Interviewer: What is the target?

Designer: A DJ-1/PfpI family protein from Corynebacterium, possibly just one domain of it. The site is a strand flanked by helices and loops.

Interviewer: The target sequence is: MFDFSNDEVKKAFAYFADNDKIVSVVCHGPCGLLDVTLANGAKLLDDRTVTGYSWTEEKLANRTDEVPFSLEDKLREQAGEYTTAKIPMTKHVVVDGNLITGQNPTSAAGVGEAVLKVVG

The starting design, an 89-residue minibinder, is: SFYFPRLFPYPSFFYIFILFADKKPFLYIITVNPDGDEESIKMAREQTEEIEKLFKKRYPDINIISEYHSGEDDVSKAVREALEFAKNQ

The predicted pose of the binder on its target:
Amino acid sequence: MFDFSNDEVKKAFAYFADNDKIVSVVCHGPCGLLDVTLANGAKLLDDRTVTGYSWTEEKLANRTDEVPFSLEDKLREQAGEYTTAKIPMTKHVVVDGNLITGQNPTSAAGVGEAVLKVVG
Amino acid sequence: SFYFPRLFPYPSFFYIFILFADKKPFLYIITVNPDGDEESIKMAREQTEEIEKLFKKRYPDINIISEYHSGEDDVSKAVREALEFAKNQ
Repeated sequence: MFDFSNDEVKKAFAYFADNDKIVSVVCHGPCGLLDVTLANGAKLLDDRTVTGYSWTEEKLANRTDEVPFSLEDKLREQAGEYTTAKIPMTKHVVVDGNLITGQNPTSAAGVGEAVLKVVG
Repeated sequence: SFYFPRLFPYPSFFYIFILFADKKPFLYIITVNPDGDEESIKMAREQTEEIEKLFKKRYPDINIISEYHSGEDDVSKAVREALEFAKNQ
């Protein structure tokens, strides 16, 4: 099973957030946002609104026994707010300043579009 | 009786890095398909091609790197390289 707890991804996003760069992830990519501490001691996810692959979508993919944890539960614990689309596997993109998250692979192009709007 | 094949493929996930070199964006996309199956890889390529088209429409001369990975070691290397690239911009 793939290890969603990639330390190199977390280090990269800490650097990006500390330097006011775009942090954008889709689907299980928000695993890289978990437990990230910034230079000022705050957590990356403190008070942020995000999305990520939902537990409902894990169940529909029949992979609940194959993942090490519920990404949804972890995001609800660490972020200020976690939101999802009403219908699983439909587009859902959340923009919180320079932090842009997409719920599922269907959302990937939408995340790209949102990044373009933030960049200007 | 229910049709859900598109809801069941193992999902690709993406790390999208936007960098500025001389105030122009540089697009770096890292896509991970842990199962490595052909259908998930095809879906991931379609998604990244849409992203690339969107960025090229806005920035016709943009440099784009798109990488596709299925292993943890490959992802760690790709992310380290993207981060080093970003620090040098």

How are mutants judged?

Designer: Each is built from the incumbent, the best design so far, and compared with it. All structures and effects on binding are computed, not measured.

Interviewer: What happens with binder mutations F to Y at position 13, E to L at 72 and V to I at 75?

Designer: Predicted binding is stronger, and this becomes the incumbent. On the binder's first strand, Y13 keeps target C27 and H28 and gains a hydrogen bond to the D3 backbone, plausibly through its hydroxyl. The second-helix positions 72 and 75 lose contact with target F2. No mutation is isolated.

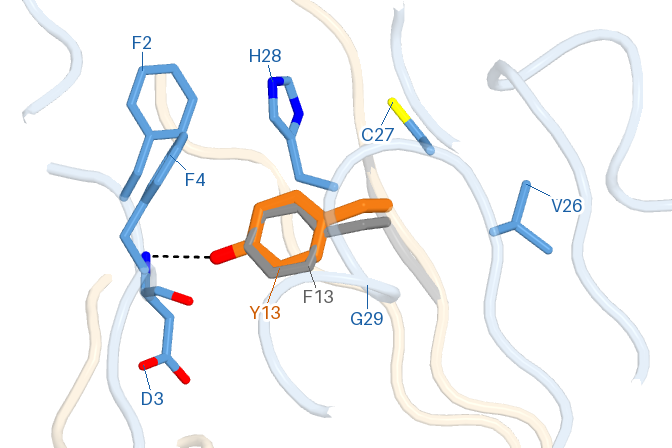
F to Y at 13 near target D3, C27 and H28, with the old side chain gray, the new orange and the target blue. These views use one predicted model apiece and draw its polar contacts as dashes; a bond that most other predictions lack is treated as absent in the text.

Interviewer: P to L at 5, I to K at 51 and L to M at 83?

Designer: Computed binding drops sharply, with no reliable pose. Binder I51, in the first helix, lies against target A108, A109 and G112, a nonpolar patch probably unsuited to lysine's charge.

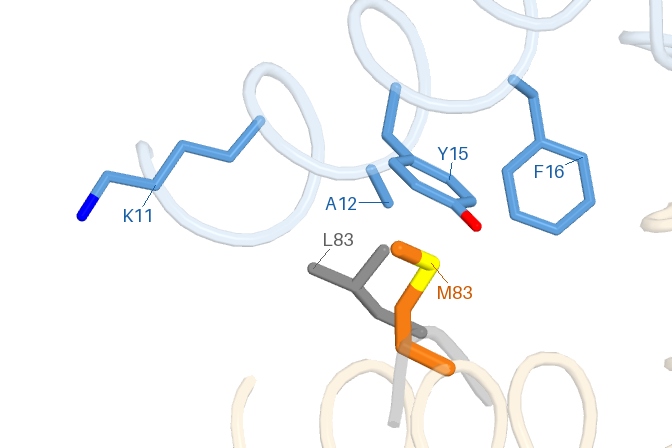
L to M at 83 near target K11, A12 and Y15.

Interviewer: L to F at 19, R to Y at 80 and A to M at 86?

Designer: Predicted binding is about level, so the incumbent stays. In a shifted pose, binder Y80 adds target V9 to E8 and M86 keeps F16, but F19 loses F16. Gains and losses may cancel.

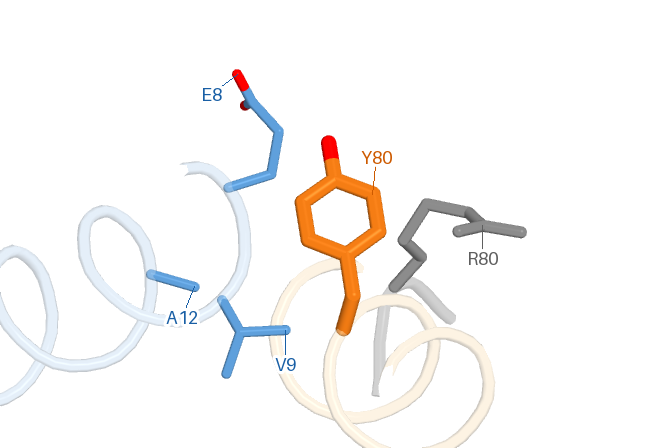
R to Y at 80 near target E8 and V9.

Interviewer: P to V at 5, R to M at 6, I to T at 16 and I to V at 51?

Designer: Predicted binding is much weaker. The binder repositions: its V5 pairs with the backbone of target S24, as I16 did before, and M6 meets target V26. The shorter V51 only grazes its patch.

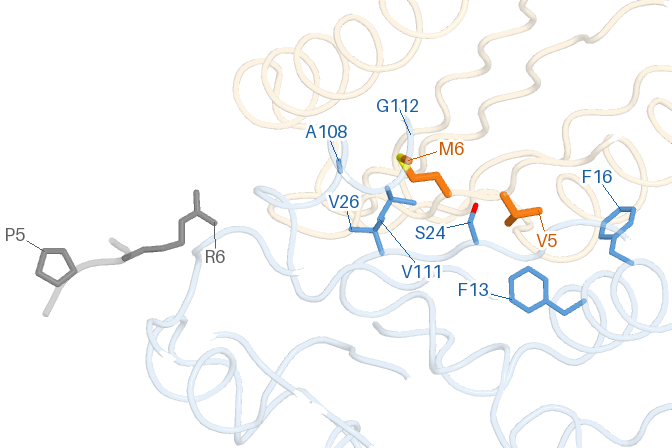
R to M at 6 and P to V at 5 near target S24 and V26, the old binder overlaid on the new pose.

Interviewer: P to M at 34, Q to N at 47, F to Y at 55 and R to S at 58?

Designer: Computed binding goes far down. Binder N47 loses glutamine's hydrogen bonds to target A108 and A109, bonding to P105 instead. Position 34 loses target F2, 55 loses V115 and 58 loses G120. New hydrogen bonds from binder Y55 apparently cannot compensate.

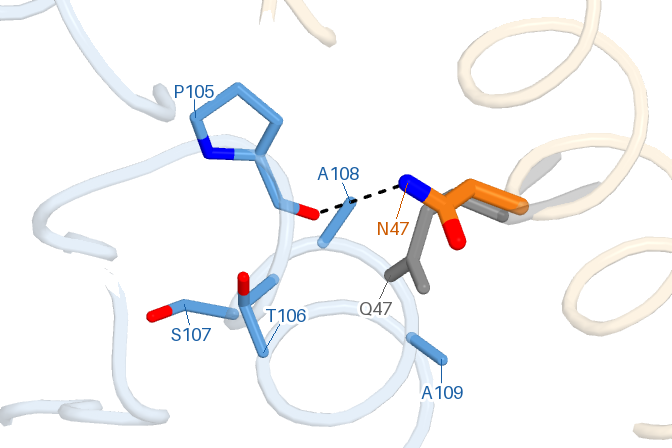
Q to N at 47 near target P105, A108 and A109.

Interviewer: F to L at 17, Y to L at 59 and L to H at 72?

Designer: Much weaker predicted binding, in an altered pose. Binder L17 keeps target F13 but loses F16. Binder L59 loses target V119 and, lacking a hydroxyl, the hydrogen bond to G120.

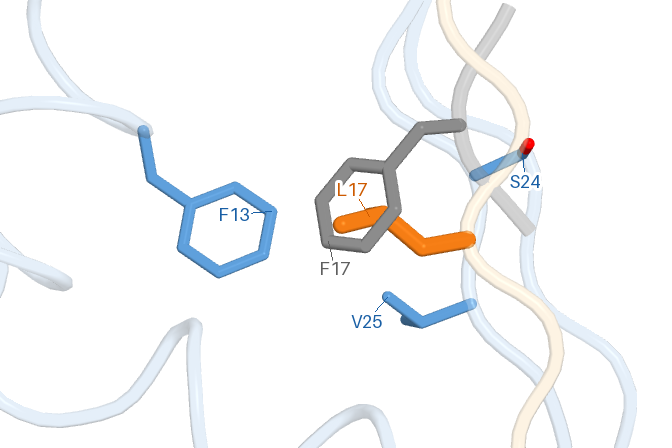
F to L at 17 near target F13, the old binder overlaid on the new pose.

Interviewer: F to I at 4, I to V at 16 and F to Y at 17?

Designer: Computed binding falls steeply and the pose moves. Binder I4 leaves target L60, V16 loses the S24 pairing, and Y17 only brushes target F13. That aromatic patch may accommodate a hydroxyl poorly.

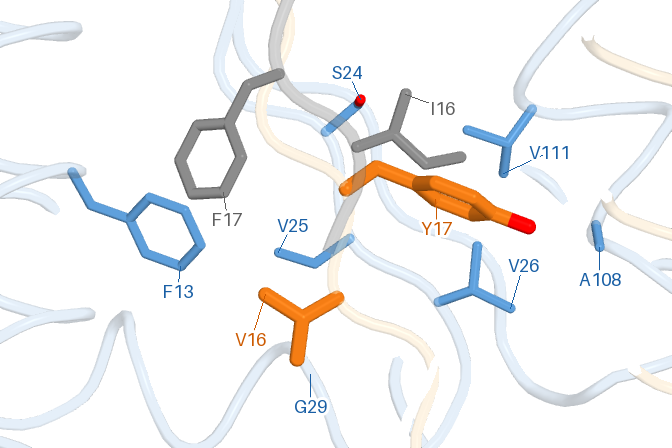
F to Y at 17 and I to V at 16 near target F13 and S24, the old binder overlaid on the new pose.

Interviewer: S to Q at 12, I to T at 18, M to F at 43 and K to R at 53?

Designer: Computed binding goes up, giving a new incumbent. Binder Q12 gains backbone hydrogen bonds with target H28, and F43 covers target P105 and T106, where methionine hardly reached. Either could help. Binder T18 gives up target V119, and R53 has no lasting contact.

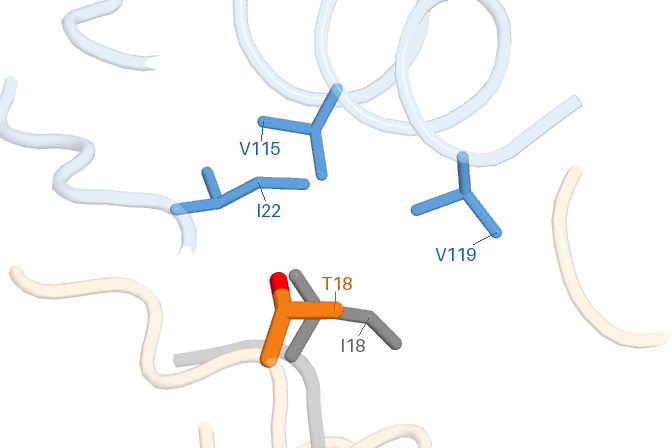
I to T at 18 near target I22, V115 and V119.

Interviewer: F to N at 17, F to Q at 55 and L to W at 83?

Designer: Predicted binding is far weaker, with no dependable pose. The phenylalanines cover target F13, F16, V115 and L116, greasy surfaces that amides probably suit badly.

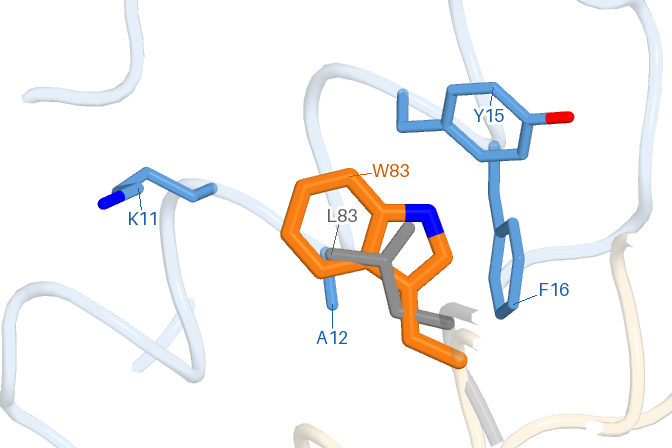
L to W at 83 near target A12 and Y15.

Interviewer: F to N at 8, F to L at 14, F to V at 20 and L to V at 83?

Designer: Computed binding goes down. Binder N8 loses target R63 and P105, and L14 loses V26 and A108. Both valines keep their predecessors' partners.

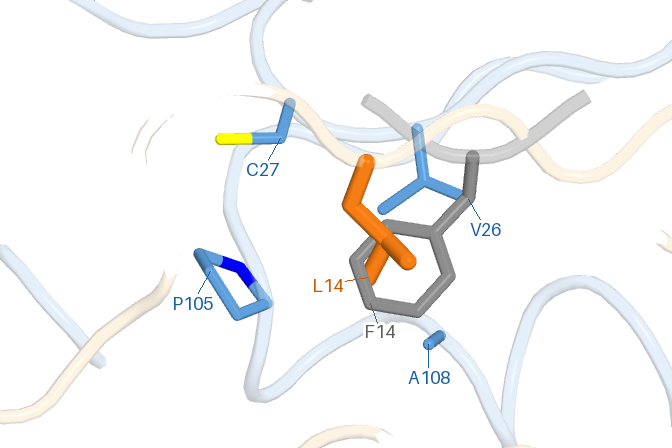
F to L at 14 near target V26, P105 and A108.

Interviewer: F to L at 14 and F to V at 20, with K to I at 87?

Designer: Predicted binding is again weaker. Binder L14 now holds target V26 and A108 but misses P105, while V20 and I87 keep their partners. The shared pair of mutations is suspect, though the two cannot be separated.

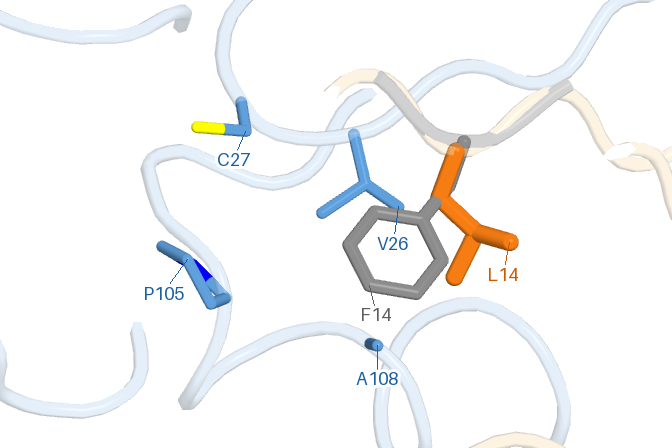
F to L at 14 near target V26, P105 and A108.

Interviewer: Q to R at 12, F to R at 20, P to E at 34 and S to D at 76?

Designer: Down goes computed binding, and the pose changes. Binder R12 loses the backbone bonds with target H28, R20 leaves V119, and E34 leaves F2. Charges seem poor replacements at those last two nonpolar contacts.

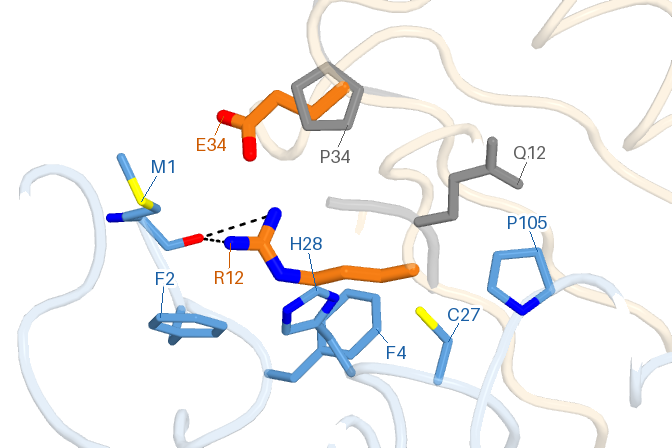
Q to R at 12 and P to E at 34 near target M1, F2 and H28.

Interviewer: Y to Q at 15, S to A at 76 and A to N at 86?

Designer: Predicted binding weakens greatly as the binder moves. Its Y15 fits among target V9, F13 and V25 and hydrogen-bonds to G29; glutamine only skims the area. Alanine at 76 drops the hydrogen bond to target N6.

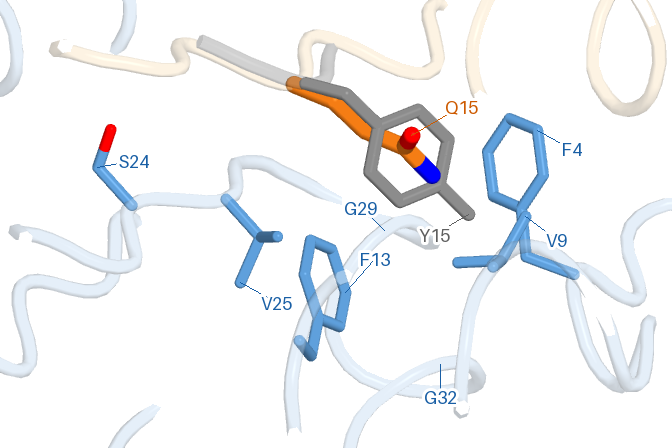
Y to Q at 15 near target V9, F13, V25 and G29.

Interviewer: F to Y at 4, R to K at 6, I to H at 51 and L to I at 83?

Designer: Computed binding plunges, and no trustworthy pose emerges. Histidine may fit badly against target A109 and G112. Lysine and valine at 51 also accompany large losses, suggesting isoleucine's shape matters.

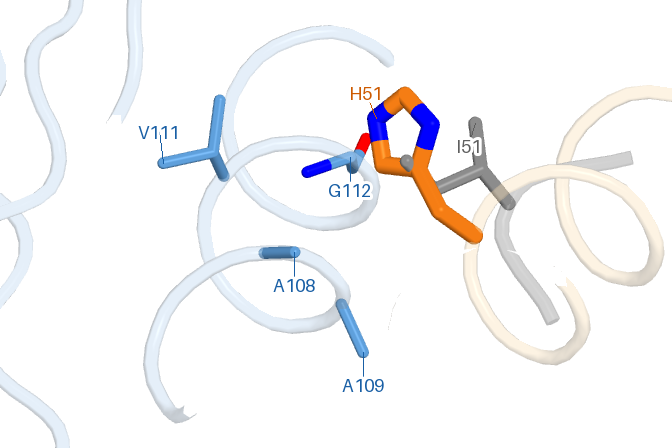
I to H at 51 near target A109 and G112.

Interviewer: F to I at 4, F to L at 55 and A to I at 86?

Designer: Predicted binding is much weaker, with a displaced pose. Binder L55 keeps target L116 but loses G112 and V115, perhaps lacking the ring's breadth. Binder I4 loses target L60, and I86 scarcely meets F16.

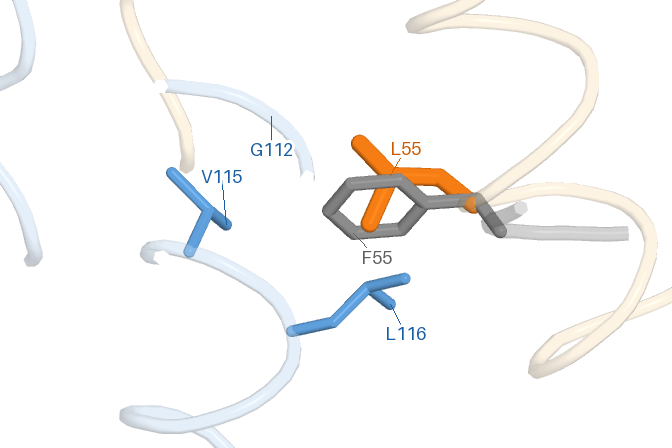
F to L at 55 near target G112, V115 and L116.

Interviewer: Y to R at 10, I to F at 16 and Y to D at 59?

Designer: Computed binding declines. Binder F16 adds contact with target V26 and V111, but R10 approaches the like-charged target R63, and D59 loses L116, V119 and G120. Those costs may outweigh the extra packing.

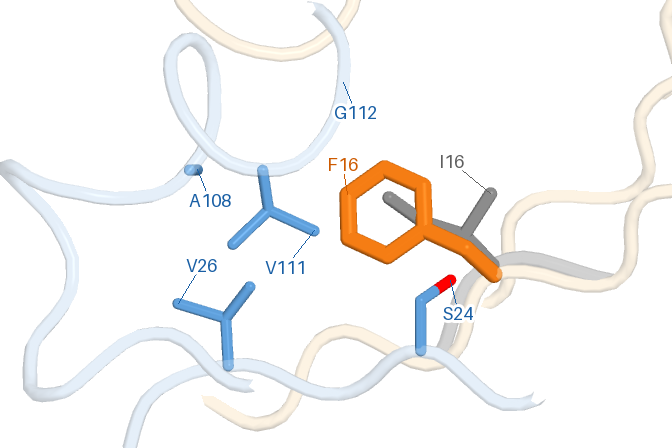
I to F at 16 near target S24, V26 and V111.

Interviewer: P to L at 9, F to M at 14 and V to P at 79?

Designer: Predicted binding is essentially unchanged, so the incumbent stands. Binder L9 trades target R63 for L60 and A61, and P79 keeps E8 and V9. Binder M14 holds target V26 and A108 without P105, so losing P105 alone doesn't explain the leucine results.

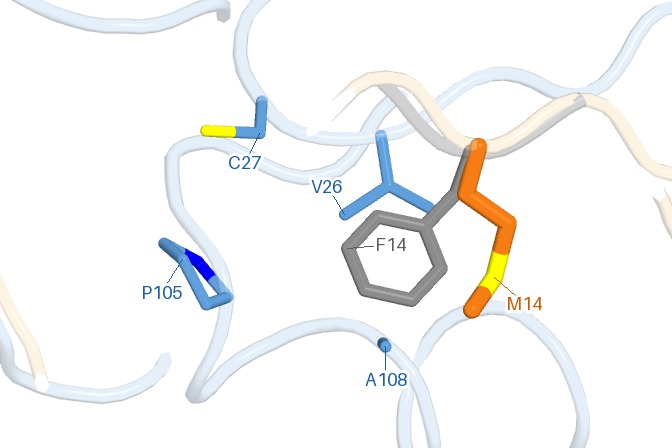
F to M at 14 near target V26, P105 and A108.

Interviewer: D to G at 73, A to R at 86 and K to N at 87?

Designer: Computed binding goes down a long way, although glycine removes a like charge near target D3. Binder R86 exchanges target F16 and K21 for Y15, which N87 loses. These contacts don't readily explain so large a drop.

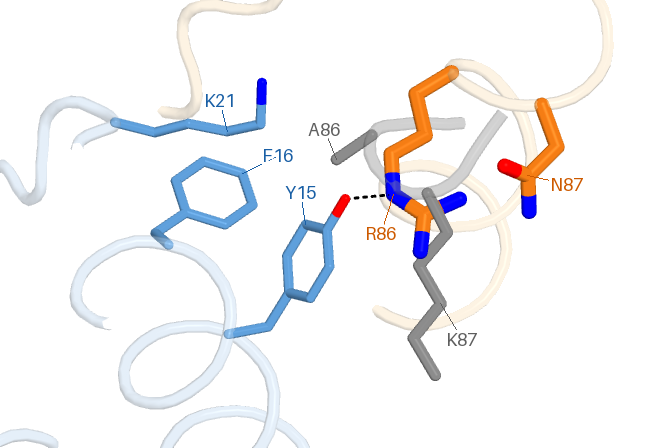
A to R at 86 and K to N at 87 near target Y15, F16 and K21.

Interviewer: Which design is best overall?

Designer: The incumbent carrying Y13, L72 and I75, plus Q12, T18, F43 and R53. Its predicted binding is stronger than the starting design's, and its modelled interface is confident.

Its sequence is: SFYFPRLFPYPQYFYIFTLFADKKPFLYIITVNPDGDEESIKFAREQTEEIERLFKKRYPDINIISEYHSGLDDISKAVREALEFAKNQ

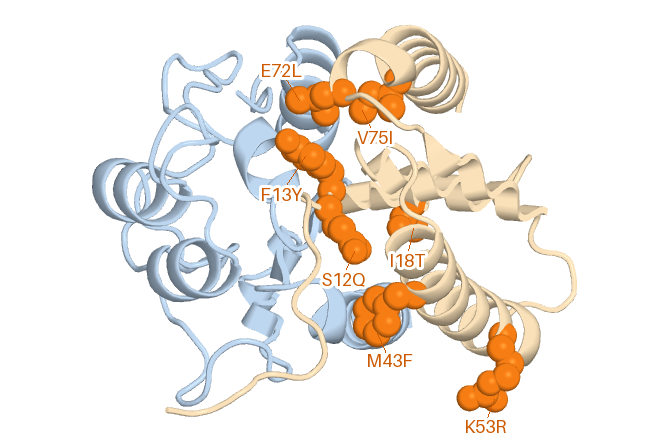
The final complex, target pale blue and binder pale orange, with side chains changed from the start as orange spheres.

Interviewer: What does this target want from a binder?

Designer: The predictions favor backbone pairing of binder positions 12, 14 and 16 with target H28, V26 and S24. Around that, they favor binder tyrosines at 13 and 15, which both pack and hydrogen-bond, and phenylalanine at 17 against target F13 and F16.

Along the target's P105 to G120 stretch, they favor binder phenylalanines at 43 and 55, glutamine at 47, isoleucine at 51 and tyrosine at 59. Binder positions 14 and 80 seem to allow some variation.

They disfavor shrinking the contacts at 17, 51, 55 and 59, putting charged or amide side chains on nonpolar patches, and placing positive charge beside target R63. Since mutations always come in groups, each preference remains an inference.